# Side-chain changes in a minibinder against ribosomal protein eS4

The binder covers a surface where loops rich in leucine and valine lie beside a helix and stretches of strand, with charged side chains among them. This surface belongs to the S4 RNA-binding domain of small ribosomal subunit protein eS4 from Methanosarcina mazei.

Target sequence: LPLGLIIRDVLKLVDNNREGKRILSEGKVLVDGISRKDLRFPVGLFDVITLPLVNEAYRMLQDEKGRLVLYKLN

Starting minibinder, 76 residues: QNFNIGGESAAAQEFRKAGSPKAALRMARKYKKLGYSKRVRRLILRKYENFVKEKTSDPKKIRKYVRRAERILLNA

The predicted pose of the binder on its target:
């Protein structure tokens, strides 16, 4: 799943790709603990997305129908 | 993977580094310019409000600085 789609449409961190590109370039989004700066970065099953600015983390999992779903970690 | 990132957000840490509610408004302006959504900007405002309340108990000062941050972050 493209990181840009996740931050814009799933997590609603930004409203468009231009703003998404900007927050990624600032190192504000981590995938498995590593800053990823490409909107096209592939986020896969079991990957963890971390948002340090607001102290949130999510893991990519599948629901019972096999659809990719982000699960908020506490 | 560490799922507990220390208990304090990076926004709160940056406000503390600024030292005062007035100086911390610079960080609120930075977050607005980065292009976070309104949902995220509301979360940042809550963190700013908590920081102001740590620095003063004067309700007039709290209201003054929080309203300034609200205008910056939410265009209110």

All structures and binding effects described here are computed, not measured. Each mutant is made from the incumbent, the best design up to that point, and compared with it. Target residues are always labelled as such; all others are the binder's.

## Leu34Trp + Ser37Tyr

Q: Is Leu34Trp + Ser37Tyr expected to increase the binder's affinity for the target?

A: No; a decrease is expected, and the starting design stays. Leu34, in helix 2, rests against target Arg22 and Glu26, while Ser37, in the following loop, hydrogen-bonds to the backbone of target Lys12 and Leu13. The mutant has no reliably modelled complex. The large rings may crowd these sites, but neither change can be blamed alone.

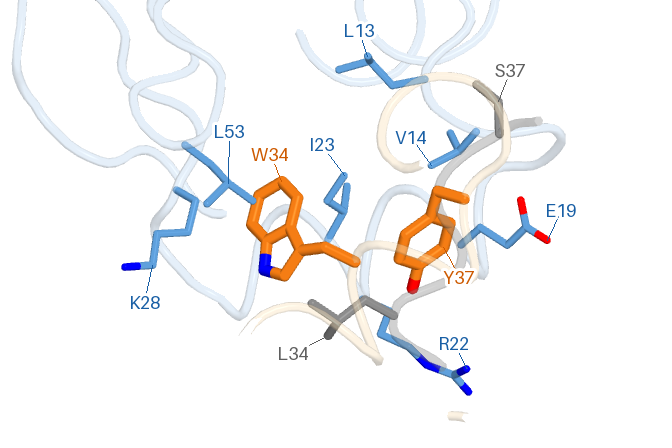
Leu34Trp + Ser37Tyr near target Leu13, Val14, Arg22 and Ile23, with old side chains gray, new ones orange and target residues blue. Each close-up shows one of several predicted models, with close polar atoms joined by dashes; the text goes by what most predictions agree on, which may be fewer bonds.

## Lys47Ile

Q: Should I worry that Lys47Ile might wreck binding?

A: No, it is predicted to enhance binding. Lys47, in helix 3, makes no lasting contact with the target, whereas isoleucine lies against target Val54. A branched hydrocarbon probably suits this nonpolar spot better than a flexible, charged chain. Lys47Ile is carried forward.

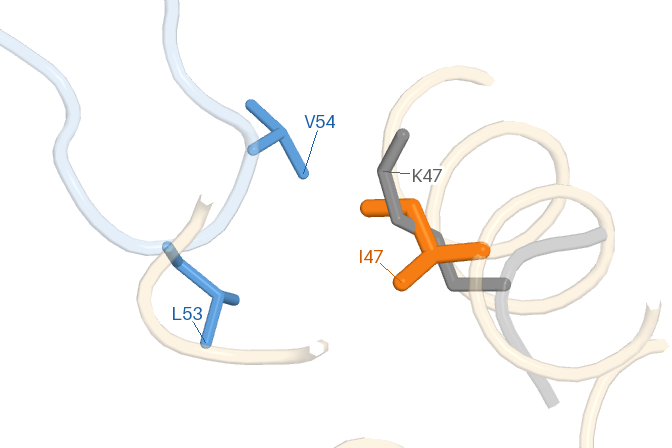
Lys47Ile with target Leu53 and Val54.

## Arg39Tyr

Q: Is the Arg39Tyr mutant predicted to be a stronger binder than the incumbent?

A: No, it is predicted to be far weaker and is dropped. Arg39, in helix 3, hydrogen-bonds to the backbone of target Leu11 and forms a salt bridge with target Glu56. Tyrosine lacks the charge for that bridge, a plausible cause, though the mutant's placement is too uncertain to show its contacts.

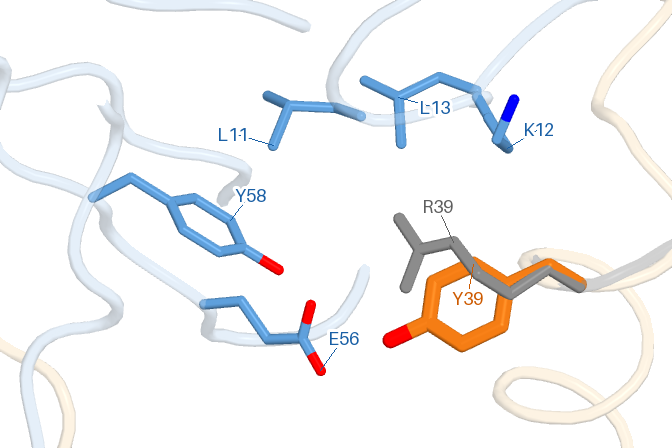
Arg39Tyr with target Leu11, Glu56 and Tyr58.

## Leu43Tyr

Q: True or false: the Leu43Tyr mutant is modelled to bind less tightly than the incumbent.

A: True, its modelled binding is weaker, so Leu43 stays. Either side chain touches target Val54 from helix 3. With tyrosine, Phe3 gains contact with target Pro52 and Tyr36 with target Lys28, but Arg39 loses its salt bridge and Ile47 leaves target Val54. The larger ring may unsettle its neighbours along the helix.

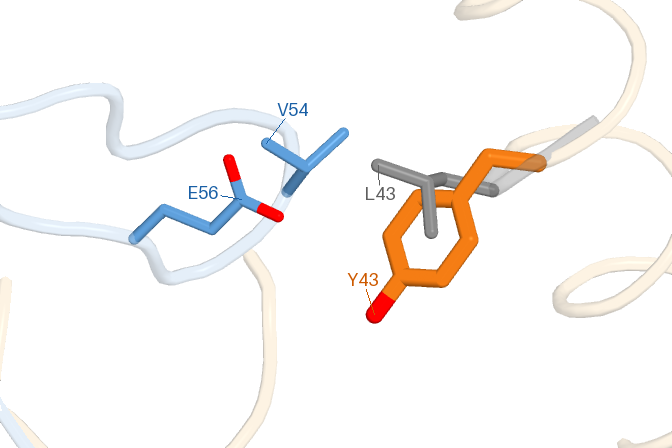
Leu43Tyr with target Val54 and Glu56.

## Ala11Lys + Leu34Asp

Q: Is complex formation predicted to be favoured or disfavoured by Ala11Lys + Leu34Asp?

A: Strongly disfavoured, by prediction; neither change is kept. Ala11, in helix 1, sits against target Leu53 and shares a backbone hydrogen bond with it. Leu34 touches target Arg22 and Glu26. No dependable complex emerges for the mutant. Lysine may be too long for its site, and aspartate may repel target Glu26, but their effects cannot be separated.

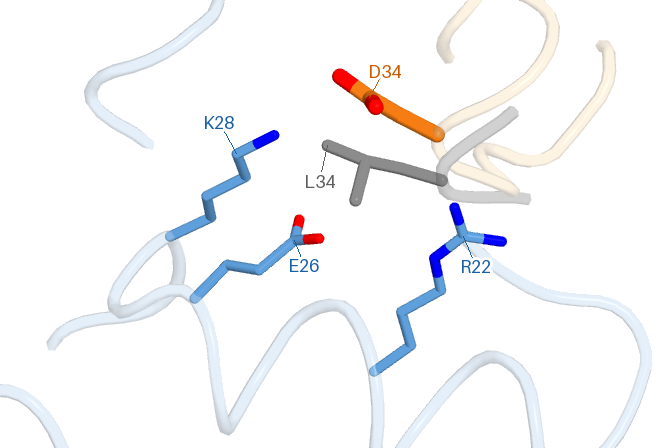
Leu34Asp with target Arg22, Glu26 and Lys28.

## Ser37Gln + Arg39Pro

Q: Is this binder improved by Ser37Gln + Arg39Pro?

A: It appears not; predicted binding worsens greatly, and the incumbent stands. Both original side chains hydrogen-bond to the target backbone, and the mutant cannot be placed with confidence. Proline cannot supply arginine's hydrogen bond or salt bridge, and glutamine may be too long to replace serine. Either could be responsible.

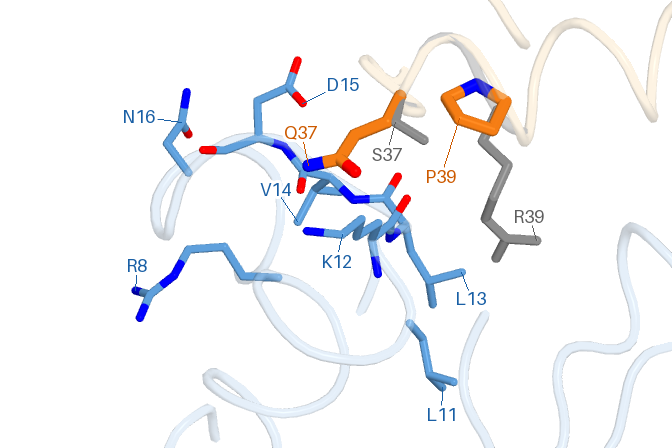
Ser37Gln + Arg39Pro, laid onto the incumbent's pose, with target Leu11, Lys12, Leu13 and Val14.

## Val40Asp

Q: Is Val40Asp expected to increase affinity for the target?

A: No; a large decrease is expected, so the change is discarded. Val40, in helix 3, leans on target Leu13. The mutant yields no trustworthy arrangement, but a likely problem is the cost of stripping water from a carboxylate to set it against leucine.

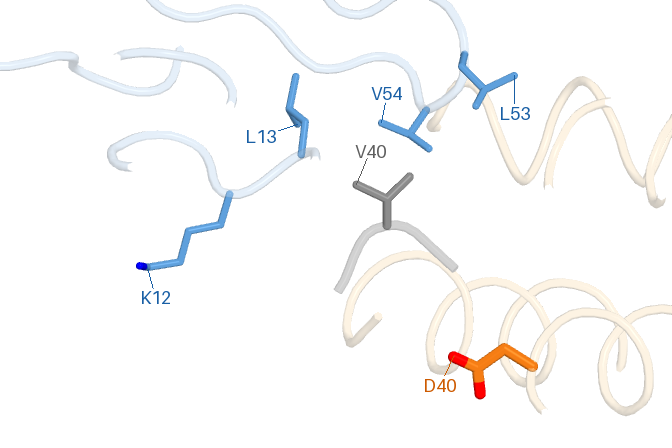
Val40Asp, laid onto the incumbent's pose, with target Leu13, Leu53 and Val54.

## Ser9Asn

Q: Is there reason to fear that Ser9Asn harms binding?

A: Yes, binding is predicted to worsen sharply, and Ser9 stays. This serine, in the loop before helix 1, nestles against target Val54 and Asn55. With asparagine, the binder finds no convincing position. Both residues are polar, so size or shape is the more likely difficulty.

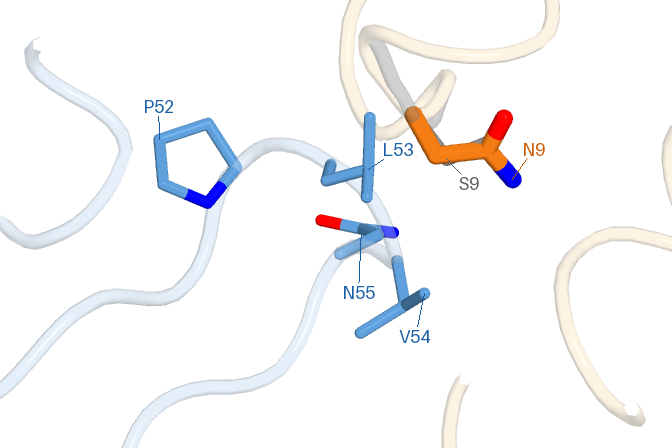
Ser9Asn with target Pro52, Leu53, Val54 and Asn55.

## Val40Ile

Q: Is the Val40Ile mutant computed to be a stronger binder than the incumbent?

A: Yes, its computed binding is stronger. Isoleucine keeps valine's contact with target Leu13 and also reaches target Val54, so the extra carbon seems to fill space between two target loops. Elsewhere, Phe3 meets target Pro52, Tyr36 meets target Leu13, and Lys30 is no longer near the like charge of target Lys28. Val40Ile joins the incumbent.

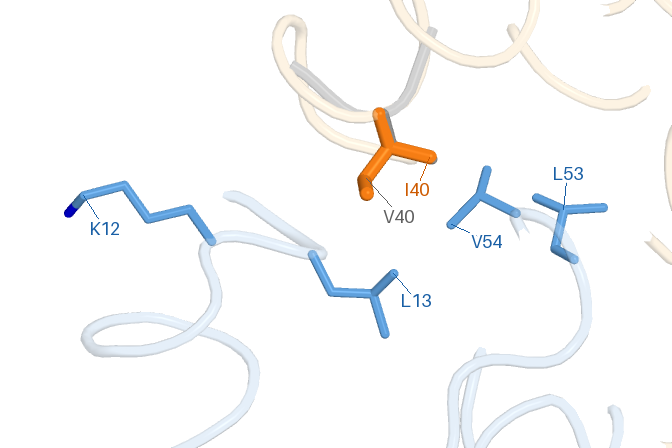
Val40Ile with target Leu13, Leu53 and Val54.

## Ile5Lys + Ala10Glu

Q: True or false: the Ile5Lys + Ala10Glu mutant is predicted to bind less tightly than the incumbent.

A: False; tighter binding is predicted, and both changes are kept. Loop residue Ile5 only grazes target Asn55 and Ala57, and Lys5 has no steady partner. In helix 1, Glu10 retains alanine's backbone hydrogen bond with target Pro52, lies against target Pro52 and Leu53, and adds a salt bridge to target Lys28. Phe3 loses contact with target Thr50 and Pro52. The bridge is a plausible benefit, but this pair does not isolate it.

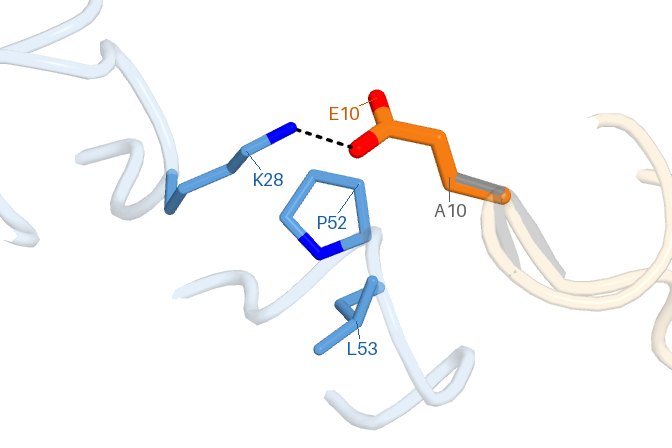
Ala10Glu with target Lys28, Pro52 and Leu53.

## Ser9Tyr

Q: Is complex formation expected to be favoured or disfavoured by Ser9Tyr?

A: It is expected to be heavily disfavoured, and the change is rejected. Serine fits against target Val54 and Asn55, while the tyrosine mutant has no reliable bound structure. Together with Ser9Asn, this suggests little room for a larger side chain.

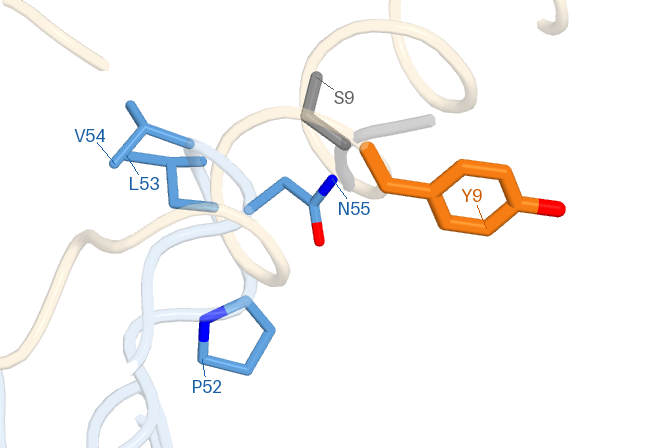
Ser9Tyr, laid onto the incumbent's pose, with target Val54 and Asn55.

## Glu10Arg

Q: Does Glu10Arg improve this binder?

A: It appears not; predicted binding worsens, so Glu10 remains. Arginine preserves the backbone hydrogen bond with target Pro52 and the packing against target Pro52 and Leu53, but loses the salt bridge to target Lys28. This single change supports the inference that negative charge helps here.

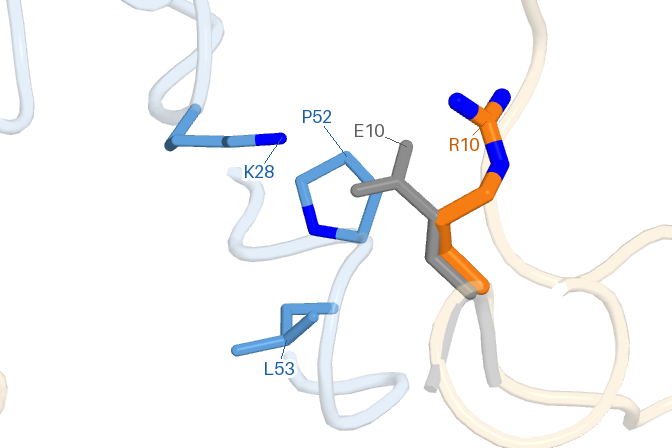
Glu10Arg with target Lys28, Pro52 and Leu53.

## Ile40Thr

Q: Is Ile40Thr expected to raise the binder's affinity?

A: No; a decrease is expected, and Ile40 stays. Threonine still touches target Leu13 and adds hydrogen bonds to the backbone of target Lys12 and Leu13, while Phe3 regains target Thr50. However, position 40 no longer reaches target Val54. The new hydrogen bonds, which replace bonds to water, apparently fail to repay the lost nonpolar packing.

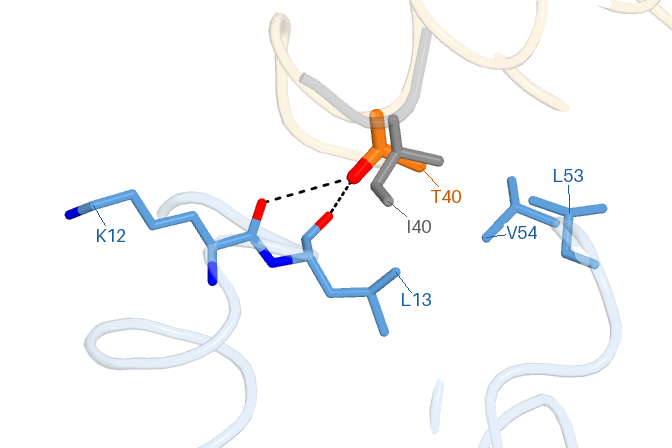
Ile40Thr with target Lys12, Leu13 and Val54.

## Arg39Met

Q: Should I be concerned that Arg39Met might spoil binding?

A: Yes, binding is predicted to become much worse, and the incumbent holds. Methionine is long and flexible, but can neither donate arginine's hydrogen bond to target Leu11 nor pair with the charge of target Glu56. The mutant's position is unresolved; length alone seems insufficient.

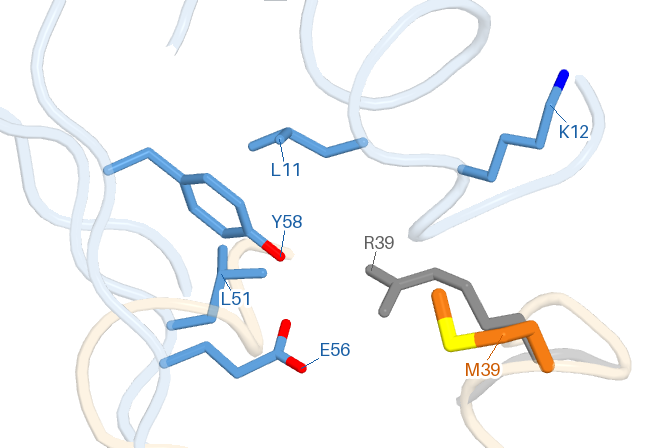
Arg39Met, laid onto the incumbent's pose, with target Leu11, Glu56 and Tyr58.

## Arg39Lys

Q: Is the Arg39Lys mutant modelled as a stronger binder than the incumbent?

A: No, it is modelled as weaker, so Arg39 is retained. Lysine keeps the hydrogen bond to target Leu11 but misses the bridge to target Glu56. Ile40 also loses target Val54, while Lys5 gains target Asn74. The setback is milder than with tyrosine or methionine, suggesting that lysine does part of the job, whereas arginine's broad tip serves both partners.

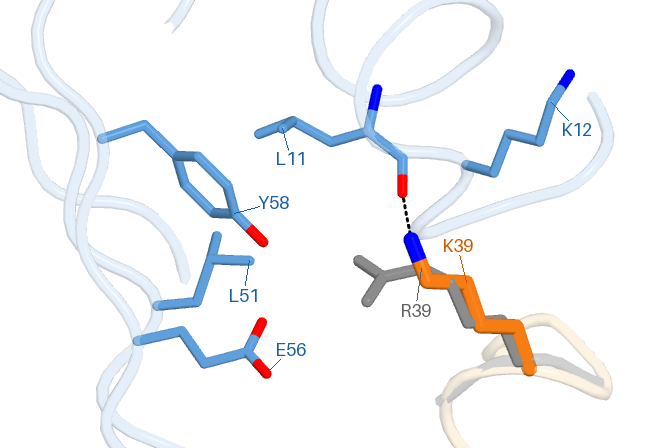
Arg39Lys with target Leu11, Glu56 and Tyr58.

## Ser9Asn in the current incumbent

Q: True or false: in this background, the Ser9Asn mutant is expected to bind less tightly than the incumbent.

A: True, it is expected to bind far less tightly and is again set aside. Asparagine keeps contact with target Val54 and trades serine's packing against target Asn55 for a hydrogen bond to that residue's backbone. Glu10 adds a backbone hydrogen bond with target Leu53. These contacts do not explain so large a loss.

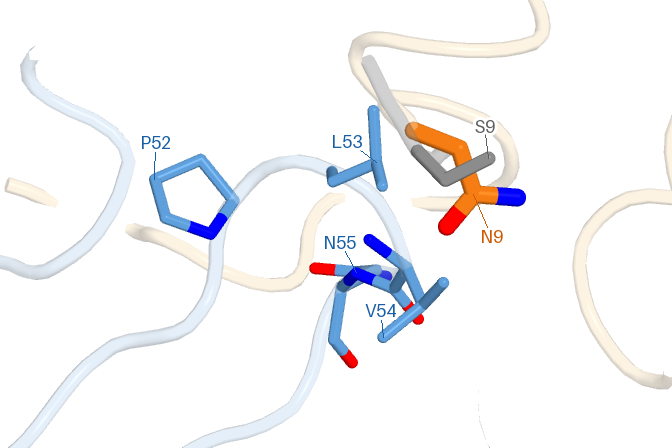
Ser9Asn with target Leu53, Val54 and Asn55.

## Leu34Met

Q: Is complex formation predicted to be favoured or disfavoured by Leu34Met?

A: The prediction is that it is favoured, and Leu34Met is carried forward. Both residues hydrogen-bond through their backbone to target Arg22 and touch target Glu26. Methionine also reaches target Ile23 and Lys28, although Ser37 gives up a hydrogen bond to the backbone of target Leu13. The longer, unbranched chain probably follows this surface better.

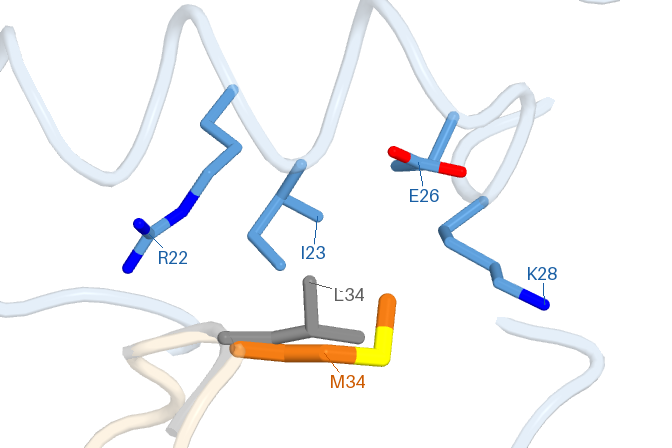
Leu34Met with target Arg22, Ile23, Glu26 and Lys28.

## Glu10Ile + Tyr36Arg

Q: Is this binder improved by Glu10Ile + Tyr36Arg?

A: It appears not; computed binding is far worse, and neither change is adopted. Ile10 keeps glutamate's contacts except the bridge to target Lys28. Loop residue Tyr36 lies against target Leu13, Ile23 and Leu53, whereas arginine instead forms a salt bridge with target Asp15. Lys33 and Met34 lose their backbone bonds to target Arg22, and Met34 leaves target Glu26, though Arg39 gains a hydrogen bond to target Tyr58. Vacating the nonpolar patch may be costly, but both changes could contribute.

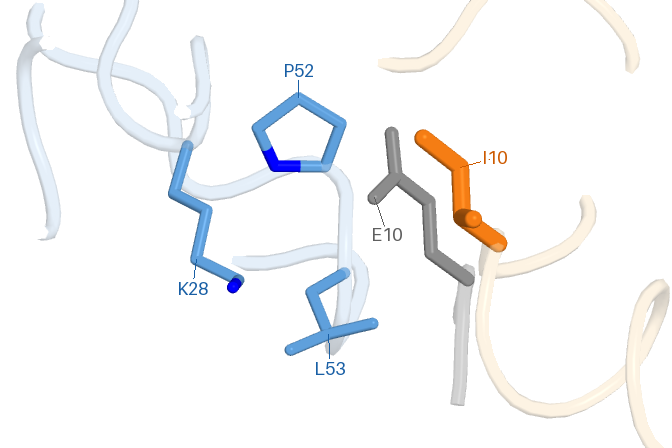
Glu10Ile with target Lys28, Pro52 and Leu53.

## Met34Val

Q: Is Met34Val expected to increase affinity for the target?

A: No; a large decrease is expected, and Met34 stays. Valine retains the backbone bond to target Arg22 and contact with target Ile23, but loses target Glu26 and Lys28. It is probably too short, and its branching next to the backbone may also suit helix 2 poorly.

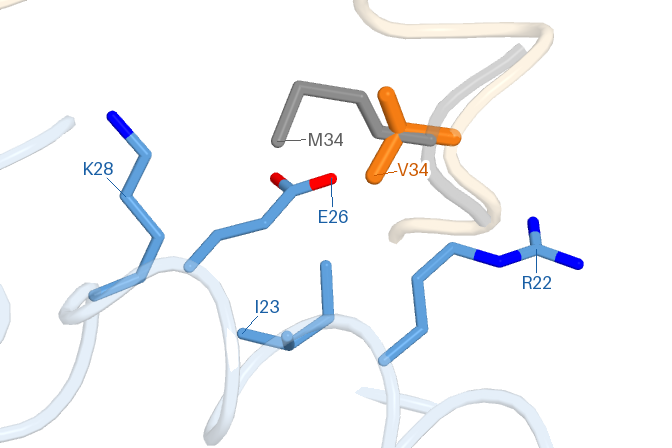
Met34Val with target Arg22, Ile23, Glu26 and Lys28.

## Ile5Lys + Ala10Glu + Leu34Met + Val40Ile + Lys47Ile

The best design of the series carries these changes. It is predicted to bind far better than the starting design, and its interface is modelled with confidence.

Final sequence: QNFNKGGESEAAQEFRKAGSPKAALRMARKYKKMGYSKRIRRLILRIYENFVKEKTSDPKKIRKYVRRAERILLNA

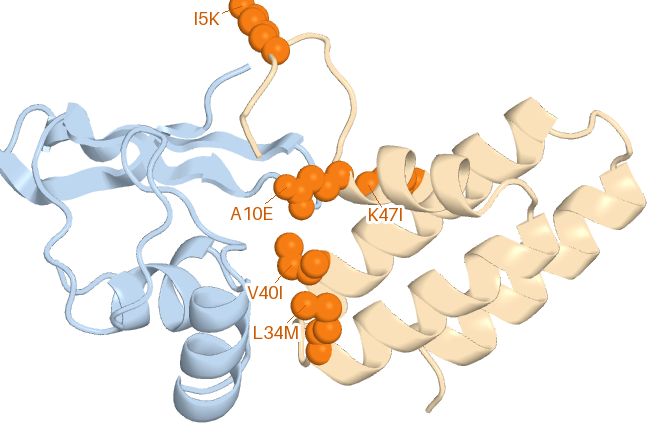
The whole final complex, with the target pale blue, the binder pale orange and side chains that differ from the start as orange spheres.

## What this target wants from a binder

The predictions favour nonpolar cover for target Leu13, Ile23, Leu53 and Val54. Helix 3 supplies it best with isoleucine at positions 40 and 47 and leucine at 43, while helix 2 prefers a long, flexible methionine at 34. Ala11 and Tyr36 also lie on this patch, though each is changed only as part of a pair.

Around the patch, the predictions favour Arg39, which links the backbone of target Leu11 to target Glu56, and Glu10 opposite target Lys28. A small serine is preferred at position 9. Ser37 bonds to the target backbone and looks worth keeping, although its contribution, like that of Lys5, is never isolated.

The predictions argue against larger residues at 9, an aromatic ring at 43, polar or charged residues at 40, valine at 34, positive charge at 10, and every replacement tried for Arg39. A new hydrogen bond or salt bridge is not enough to recommend a change, since several mutants gain one and still have weaker predicted binding.